A surface that mixes exposed hydrophobic side chains with lysines and glutamates poses a double problem: a binder has to cover the greasy parts without burying a charge that has no partner. Here the surface belongs to a bacterial plasmid stabilization system protein, and the binder is a 121-residue nanobody. All structures, and all judgments of whether binding rises, falls or holds, are computed rather than measured.

Target sequence: MKTEYISSFIKDLGALKGSHYYEKIKTMVFEDIPKLPDIDKVKNLRKLKNNKPYYRIRIGEYRIGVRLNNNTLVFMRVLHRKDIVKQIRFSKNLHTPGPSF

Starting nanobody: QVQLVESGGALVQPGGSLRLSCAASGFNISDVAIRWYRQAPGKEREWVAYILVMVDYPSYEDSVKGRFTISRDDARNTVYLQMNSLKPEDTAVYYCAKASWRGSRLIPDSWGQGTQVTVSS

Backbone model:
Amino acid sequence: MKTEYISSFIKDLGALKGSHYYEKIKTMVFEDIPKLPDIDKVKNLRKLKNNKPYYRIRIGEYRIGVRLNNNTLVFMRVLHRKDIVKQIRFSKNLHTPGPSF
Amino acid sequence: QVQLVESGGALVQPGGSLRLSCAASGFNISDVAIRWYRQAPGKEREWVAYILVMVDYPSYEDSVKGRFTISRDDARNTVYLQMNSLKPEDTAVYYCAKASWRGSRLIPDSWGQGTQVTVSS
């Protein structure tokens, strides 16, 4: 399965260095998930309610926001569960680009 | 001014090793991906390896996996490509590139001038 990673996801992941889950998340998103044949094989996956092509993956205390585009899984954010409101709000904002400069 | 300067290309016998350097200036390598490409005579430029420096994640094209290793020296703002067990098929001009995000894709936006690697008996 093809995977892509936006800059916000890479920054979120980089900020998790030293966390107990950093290496697990890194291995899952770069090694394990790309080897899967399709999104239906991704464990702990949940579709987000607002009928957009957005999903959430649970791993420990963290939630990974992803978008499915034409069989490409795009990694958008990784946030601690306590920050889930920020994740949902950010997912909505990704339909409207920030200031183009 | 963004610059990338490759060095370390040489003539080497099959089975030999080389270490290429990609010295960057005008940007911090931690903010981007650094990609290595190569172009053999009469062929299109092809991807060899890259590193997402911020998260220390390297990736390799299948034909070089296990033989090539990408690394970095943040203090020198430099990325290295260690090439072991070299084969005649590895003969090419090697380029490093700065790749930045355009949406969800990493797009090369600055290139070095290249360094020649020749593997020949």

Numbering runs sequentially along each chain, with no antibody scheme. In the starting model, binder CDR2 residues Leu52 and Met54 through Tyr57 lie against a largely helical patch that includes target Ile10, Leu13, Lys26 and Phe30. In CDR3, Trp101 meets target Tyr5, Ile6, Ser7 and Ile10, while Ser104 and Arg105 engage target Glu4. This design is the first lead, and each variant is made from the current lead and compared with it. Mutations carry forward only when a variant replaces the lead.

The variant with valine 55 to threonine and serine 104 to aspartate is predicted to bind less tightly than the current lead. Val55 rests on target Ile10, Leu13 and Phe30, and Ser104 hydrogen-bonds to target Glu4. The variant has no reliable pose. A hydroxyl in a greasy patch and a carboxylate beside a glutamate could each be costly.

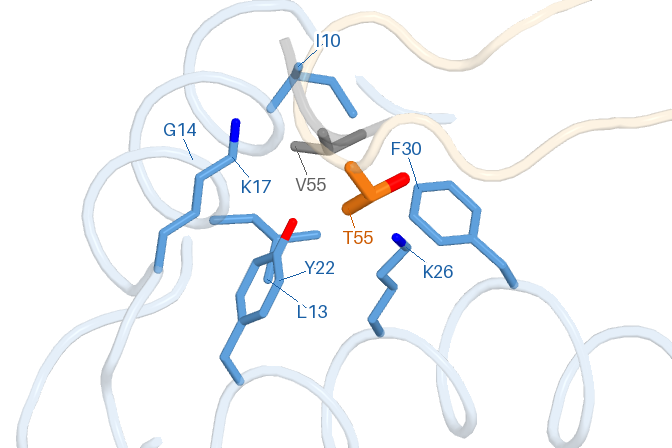
Valine 55 (gray) to threonine (orange), laid onto the earlier pose, with target residues including Ile10, Leu13 and Phe30 in blue. In every panel, a dashed line is a polar contact in that particular model; the text goes by what most predictions agree on, which may be fewer bonds.

Evaluated proline 108 to valine, in CDR3. This binder is predicted to bind more strongly and becomes the current lead, so Val108 carries forward. Neither residue keeps steady contact with the target, so contacts do not explain the gain. Releasing proline's backbone constraint may let the loop settle differently.

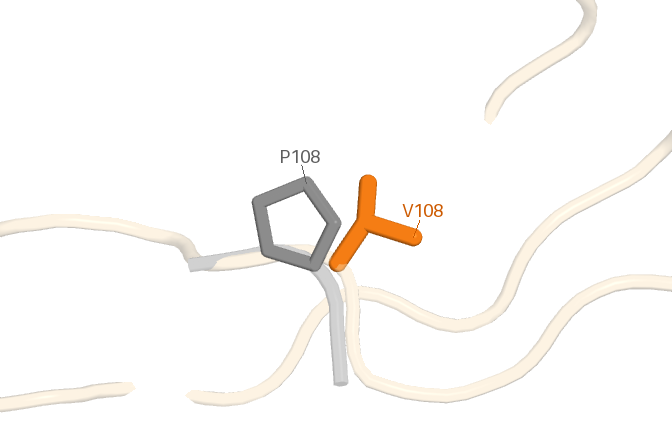
Proline 108 to valine, with no target residue close enough to draw.

Binding is evaluated for serine 104 to methionine, which is predicted to hurt it badly. Serine both touches and hydrogen-bonds to target Glu4, whereas the methionine variant cannot be placed with confidence. The longer side chain lacks a hydroxyl and probably suits this polar spot poorly.

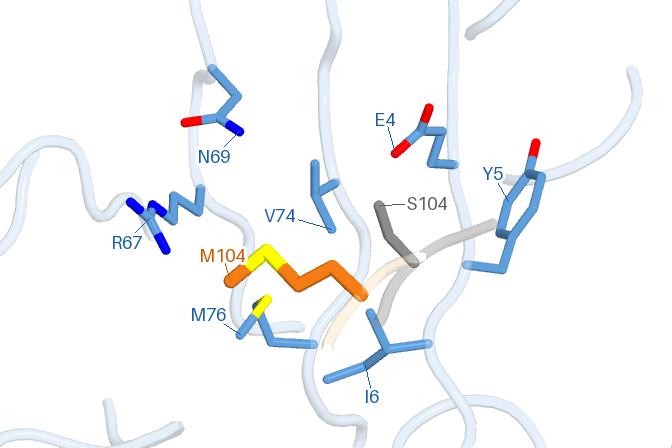
Serine 104 to methionine, near target Glu4, Ile6 and Val74.

Taken together, glycine 103 to tyrosine and serine 104 to tyrosine appear to disfavor modelled binding strongly. In the lead, Gly103 only grazes target Ile6 and Ser104 holds target Glu4. The pose now shifts: Tyr103 makes a backbone hydrogen bond with target Lys26, Tyr104 lies against target Lys26 and Phe30, and binder Met54 loses its packing with target Lys11. The new contacts apparently do not repay the rearrangement.

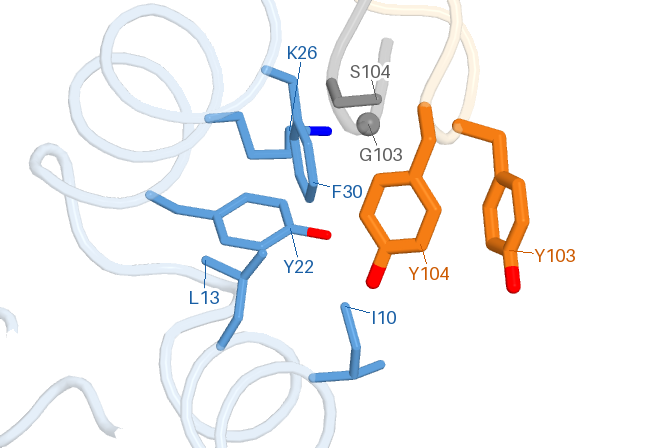
Glycine 103 and serine 104 to tyrosines, with the old binder laid onto the new pose near target Lys26 and Phe30.

Entry note: the aspartate 56 to lysine variant is predicted to bind far less tightly than the current lead. Asp56, in CDR2, has a backbone hydrogen bond with target Lys26, and no dependable pose emerges after the change. Lysine could form the same backbone bond, so repulsion from target Lys26 and Lys17 is a plausible cause.

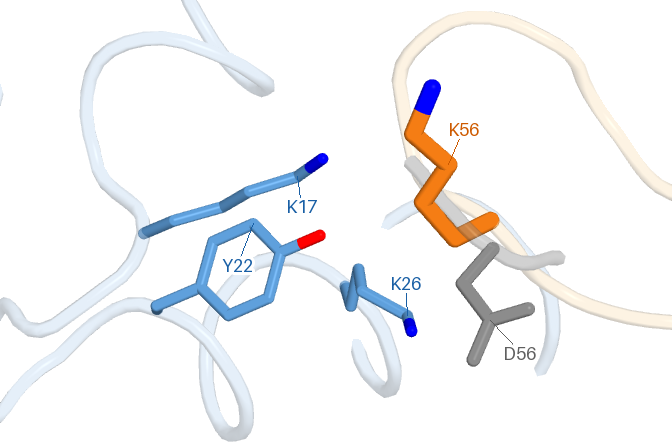
Aspartate 56 to lysine, laid onto the earlier pose beside target Lys17, Tyr22 and Lys26.

Evaluated glycine 103 to leucine with arginine 105 to glutamine. This binder is expected to bind much more weakly than the current lead, and its placement is uncertain. Neutral glutamine cannot keep the salt bridge from Arg105 to target Glu4, while leucine adds bulk where glycine just brushes target Ile6. Either could be responsible.

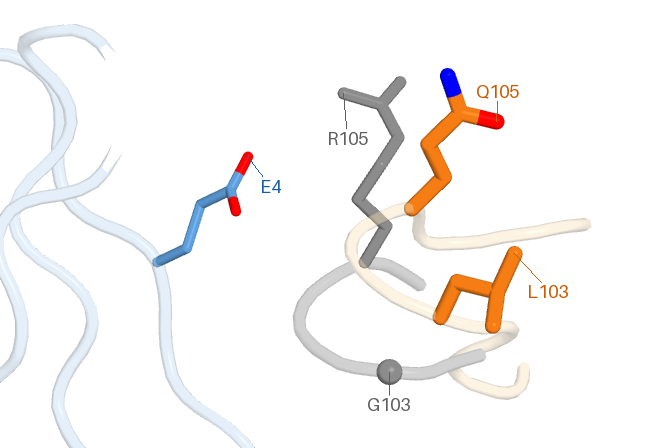
Glycine 103 to leucine and arginine 105 to glutamine, laid onto the earlier pose with target Glu4.

Binding is evaluated for valine 53 to isoleucine with methionine 54 to proline, which sharply lowers predicted affinity. Val53 has no lasting target contact, but Met54 lies across target Ile10 and Lys11 and makes a backbone hydrogen bond with target Lys17. The variant finds no clear pose. Proline may shorten that reach and distort CDR2, although its effect is not isolated.

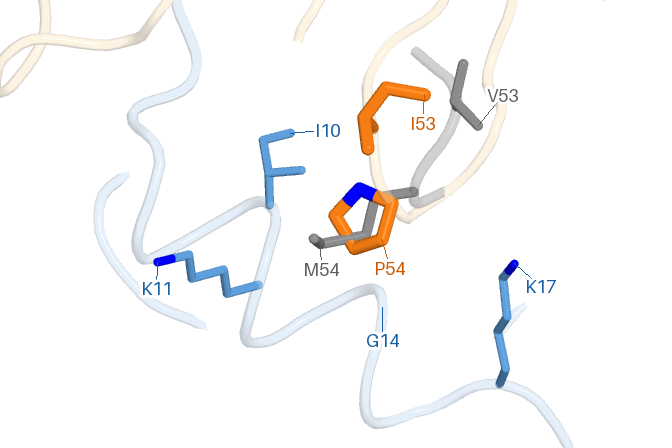
Valine 53 to isoleucine and methionine 54 to proline, near target Ile10, Lys11 and Lys17.

Taken as a pair, aspartate 56 to glutamine and glycine 103 to isoleucine appear to disfavor computed binding by a wide margin. Without a trustworthy pose, the backbone bond from position 56 to target Lys26 cannot be confirmed. Losing a negative charge near that lysine may matter, as may forcing a branched residue into a flexible point of CDR3.

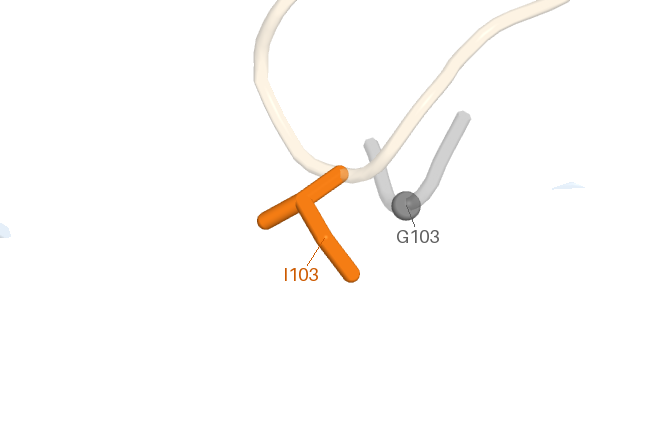
Glycine 103 to isoleucine, laid onto the earlier pose, with no target residue near enough to draw.

Entry note: the tyrosine 57 to phenylalanine variant is predicted to bind far less tightly than the current lead. Either ring at this CDR2 position sits against target Phe30, and binder Val55 even regains a contact with target Ile10 that the current lead lacks. The hydroxyl seems to matter, but the contacts do not show why.

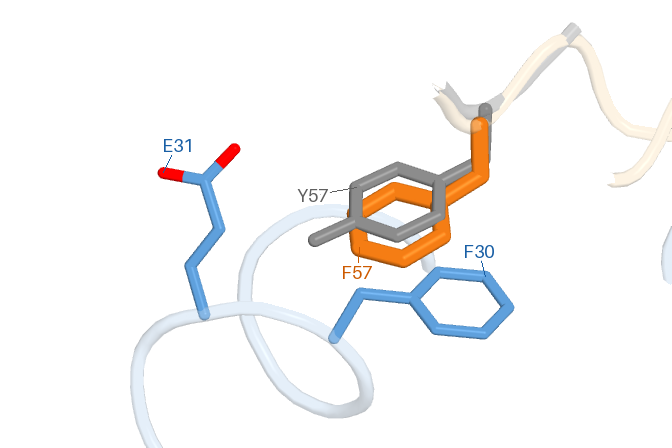
Tyrosine 57 to phenylalanine, beside target Phe30 and Glu31.

Evaluated valine 55 to tryptophan with tyrosine 57 to isoleucine. This binder is modelled as binding much more weakly. Both original residues lean on target Phe30, with Val55 also covering target Leu13, and the variant has no well-defined placement. Tryptophan may overfill valine's space, while isoleucine gives up both the ring and the hydroxyl at 57.

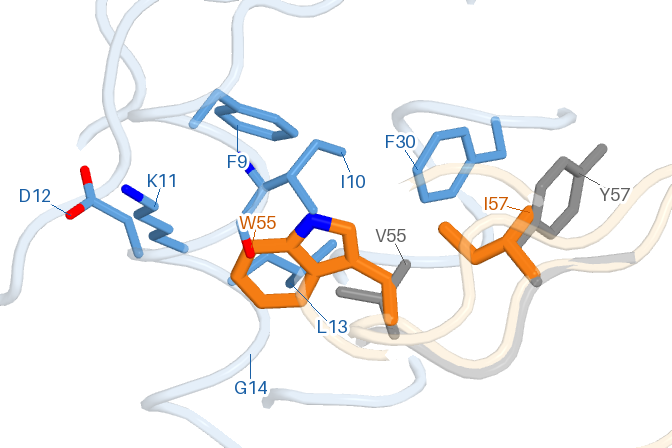
Valine 55 to tryptophan and tyrosine 57 to isoleucine, laid onto the earlier pose near target Ile10, Leu13 and Phe30.

Binding is evaluated for valine 55 to glutamate, which brings a large predicted loss. Val55 nestles against target Leu13 and Phe30 while its backbone hydrogen-bonds to target Tyr22 and Lys26. The glutamate variant cannot be positioned reliably. Despite the nearby lysines, stripping water from a carboxylate to fit it against hydrophobic residues probably costs too much.

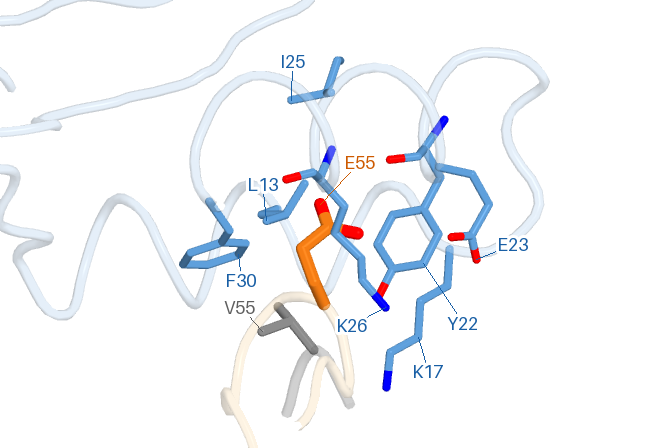
Valine 55 to glutamate, laid onto the earlier pose among target Leu13, Tyr22, Lys26 and Phe30.

Taken together, aspartate 56 to tyrosine and glycine 103 to phenylalanine appear to weigh heavily against predicted binding. Two rings replace the small residues next to target Lys26 and Ile6, and the pose becomes uncertain. Every substitution tried at Gly103 comes with a second mutation, so a need for glycine there is plausible but unproven.

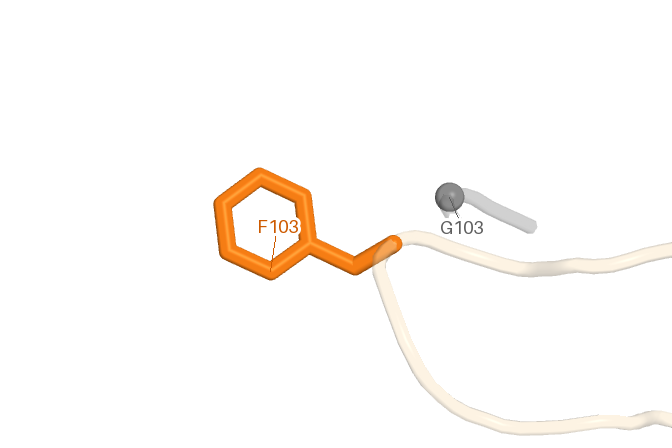
Glycine 103 to phenylalanine, laid onto the earlier pose, with no target residue within drawing range.

Entry note: the arginine 105 to tyrosine variant is expected to bind far less tightly than the current lead. Tyrosine has no positive charge to sustain the salt bridge with target Glu4, and no convincing pose results. Because this mutation stands alone, it gives more direct reason to think that the charge pair helps anchor CDR3.

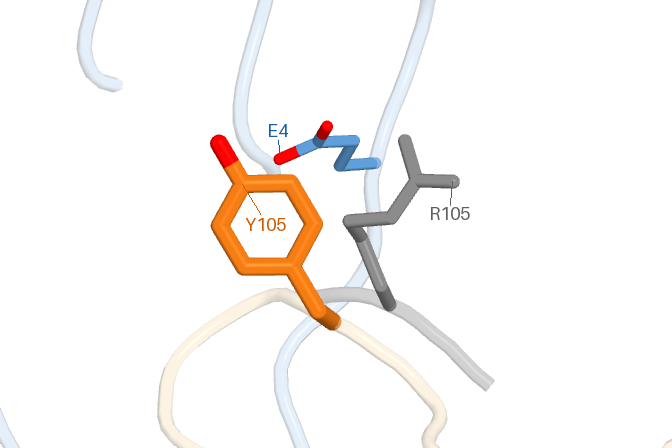
Arginine 105 to tyrosine, with target Glu4.

Evaluated leucine 52 to isoleucine with methionine 54 to isoleucine. This binder is predicted to bind more weakly than the current lead. Ile52 keeps leucine's contact with target Phe30 and adds target Ile10. Ile54 retains the backbone bond to target Lys17 but no longer reaches target Ile10 or Lys11. The packing lost with the shorter side chain at 54 may outweigh that gained at 52.

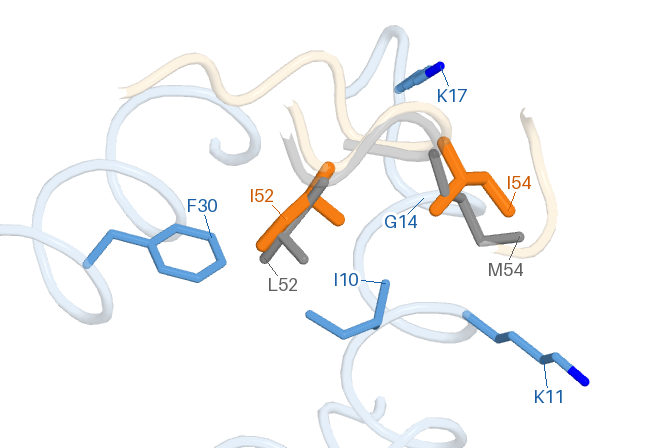
Leucine 52 and methionine 54 to isoleucines, near target Ile10, Lys11, Lys17 and Phe30.

Binding is evaluated for serine 30 to arginine with methionine 54 to proline, and the computed loss is large. Binder Ser30, in CDR1, has no persistent target contact, whereas Met54 spans target Ile10 and Lys11. Neither variant containing Pro54 settles into a clear pose, which casts suspicion on the proline without clearing its companion mutations.

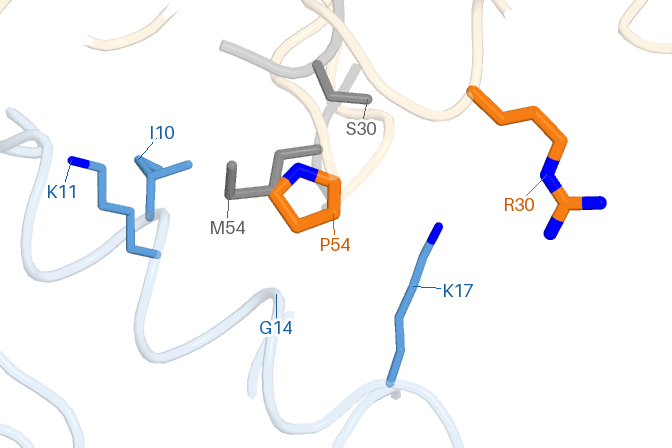
Serine 30 to arginine and methionine 54 to proline, with target Ile10, Lys11 and Lys17.

Taken as a pair, tryptophan 101 to phenylalanine and serine 104 to arginine appear strongly unfavorable for modelled binding. Trp101 covers target Ile6, Ser7 and Ile10, and a smaller ring would probably cover less. Arginine could in principle pair with target Glu4, but may be too long for serine's place. The pose is too uncertain to check either idea.

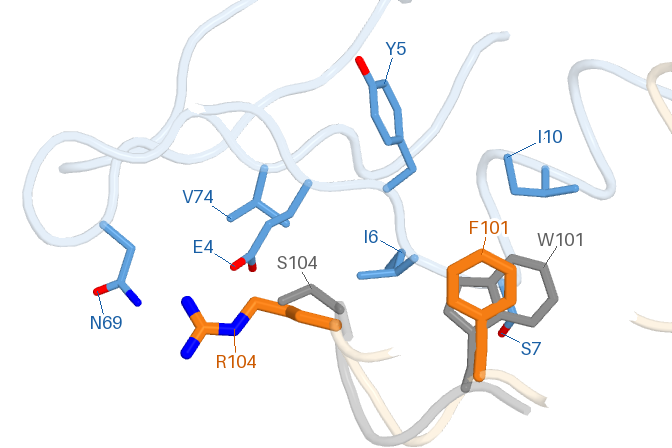
Tryptophan 101 to phenylalanine and serine 104 to arginine, near target Glu4, Ile6, Ser7 and Ile10.

Entry note: the variant with methionine 54 to phenylalanine and arginine 105 to asparagine is predicted to bind far less tightly. It has no dependable placement. A rigid ring may not follow target Ile10 and Lys11 as flexible methionine does, and short, neutral asparagine cannot replace the salt bridge to target Glu4.

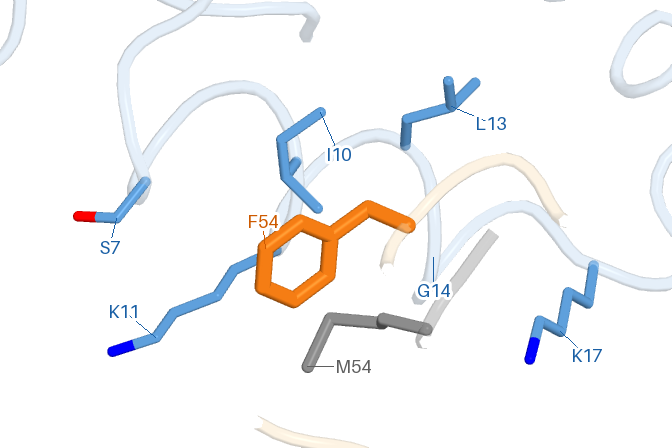
Methionine 54 to phenylalanine, laid onto the earlier pose near target Ile10, Lys11, Gly14 and Lys17.

Evaluated valine 55 to threonine with serine 104 to phenylalanine. This binder is expected to bind much more weakly than the current lead, and its pose is unresolved. The chemistry looks mismatched at both sites: a hydroxyl would face target Leu13 and Phe30, while a hydrophobic ring replaces the hydrogen bond donor for target Glu4.

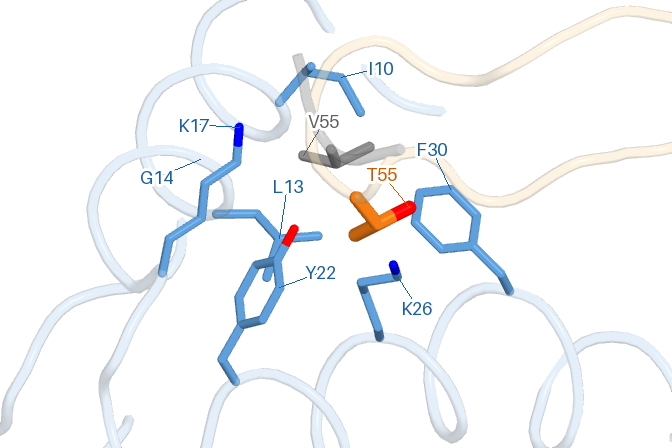
Valine 55 to threonine, laid onto the earlier pose beside target Leu13, Tyr22, Lys26 and Phe30.

Binding is evaluated for leucine 52 to isoleucine with proline 58 to lysine, which is predicted to help. This variant becomes the current lead, and both CDR2 mutations are kept. Ile52 again adds target Ile10 to the contact with target Phe30, this time with binder Met54 intact. Neither proline nor lysine at 58 touches the target consistently. The gain may come from the added packing, a freer backbone or both.

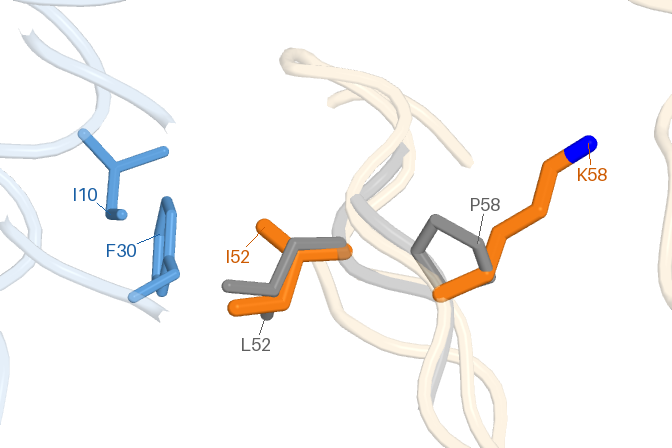
Leucine 52 to isoleucine and proline 58 to lysine, with target Ile10 and Phe30.

The best design overall combines leucine 52 to isoleucine, proline 58 to lysine and proline 108 to valine. It is predicted to bind far better than the starting nanobody, with moderate confidence in the modelled interface.

Final nanobody: QVQLVESGGALVQPGGSLRLSCAASGFNISDVAIRWYRQAPGKEREWVAYIIVMVDYKSYEDSVKGRFTISRDDARNTVYLQMNSLKPEDTAVYYCAKASWRGSRLIVDSWGQGTQVTVSS

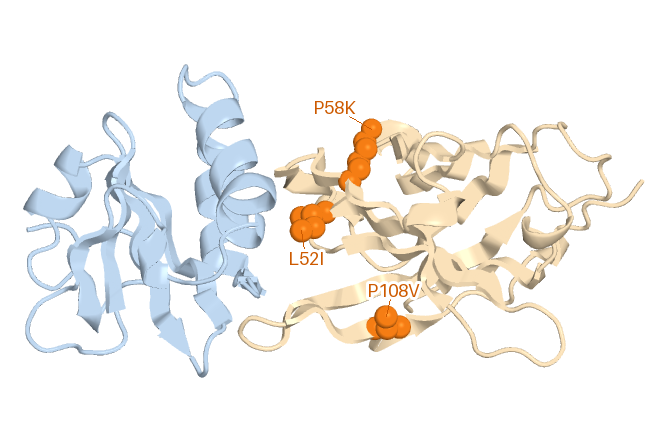
The whole final complex, with the target pale blue, the binder pale orange and the side chains of Ile52, Lys58 and Val108 as orange spheres.

The predictions favor a binder that covers target Ile10, Leu13 and Phe30 with modestly sized hydrophobic CDR2 side chains: isoleucine at 52, flexible methionine at 54 and compact valine at 55. Beside them they favor aspartate at 56, near the target's lysines, and tyrosine with its hydroxyl at 57. The loop's backbone adds hydrogen bonds to target Lys17, Tyr22 and Lys26. In CDR3, the favored design has a broad tryptophan ring at 101, which also hydrogen-bonds to the backbone of target Tyr5, and it meets target Glu4 with a small hydroxyl at 104 and a positive arginine at 105. Away from the contacts, valine is preferred to proline at 108, while lysine at 58 is supported only together with Ile52.

The changes to avoid, on the evidence of single mutations, are a negative charge at 55, a positive charge at 56, loss of the hydroxyl at 57, a long hydrophobic side chain at 104 and loss of the charge at 105. Less directly, the paired mutations argue against proline, branching or a ring at 54, a hydroxyl or large ring at 55, and bulk at 103.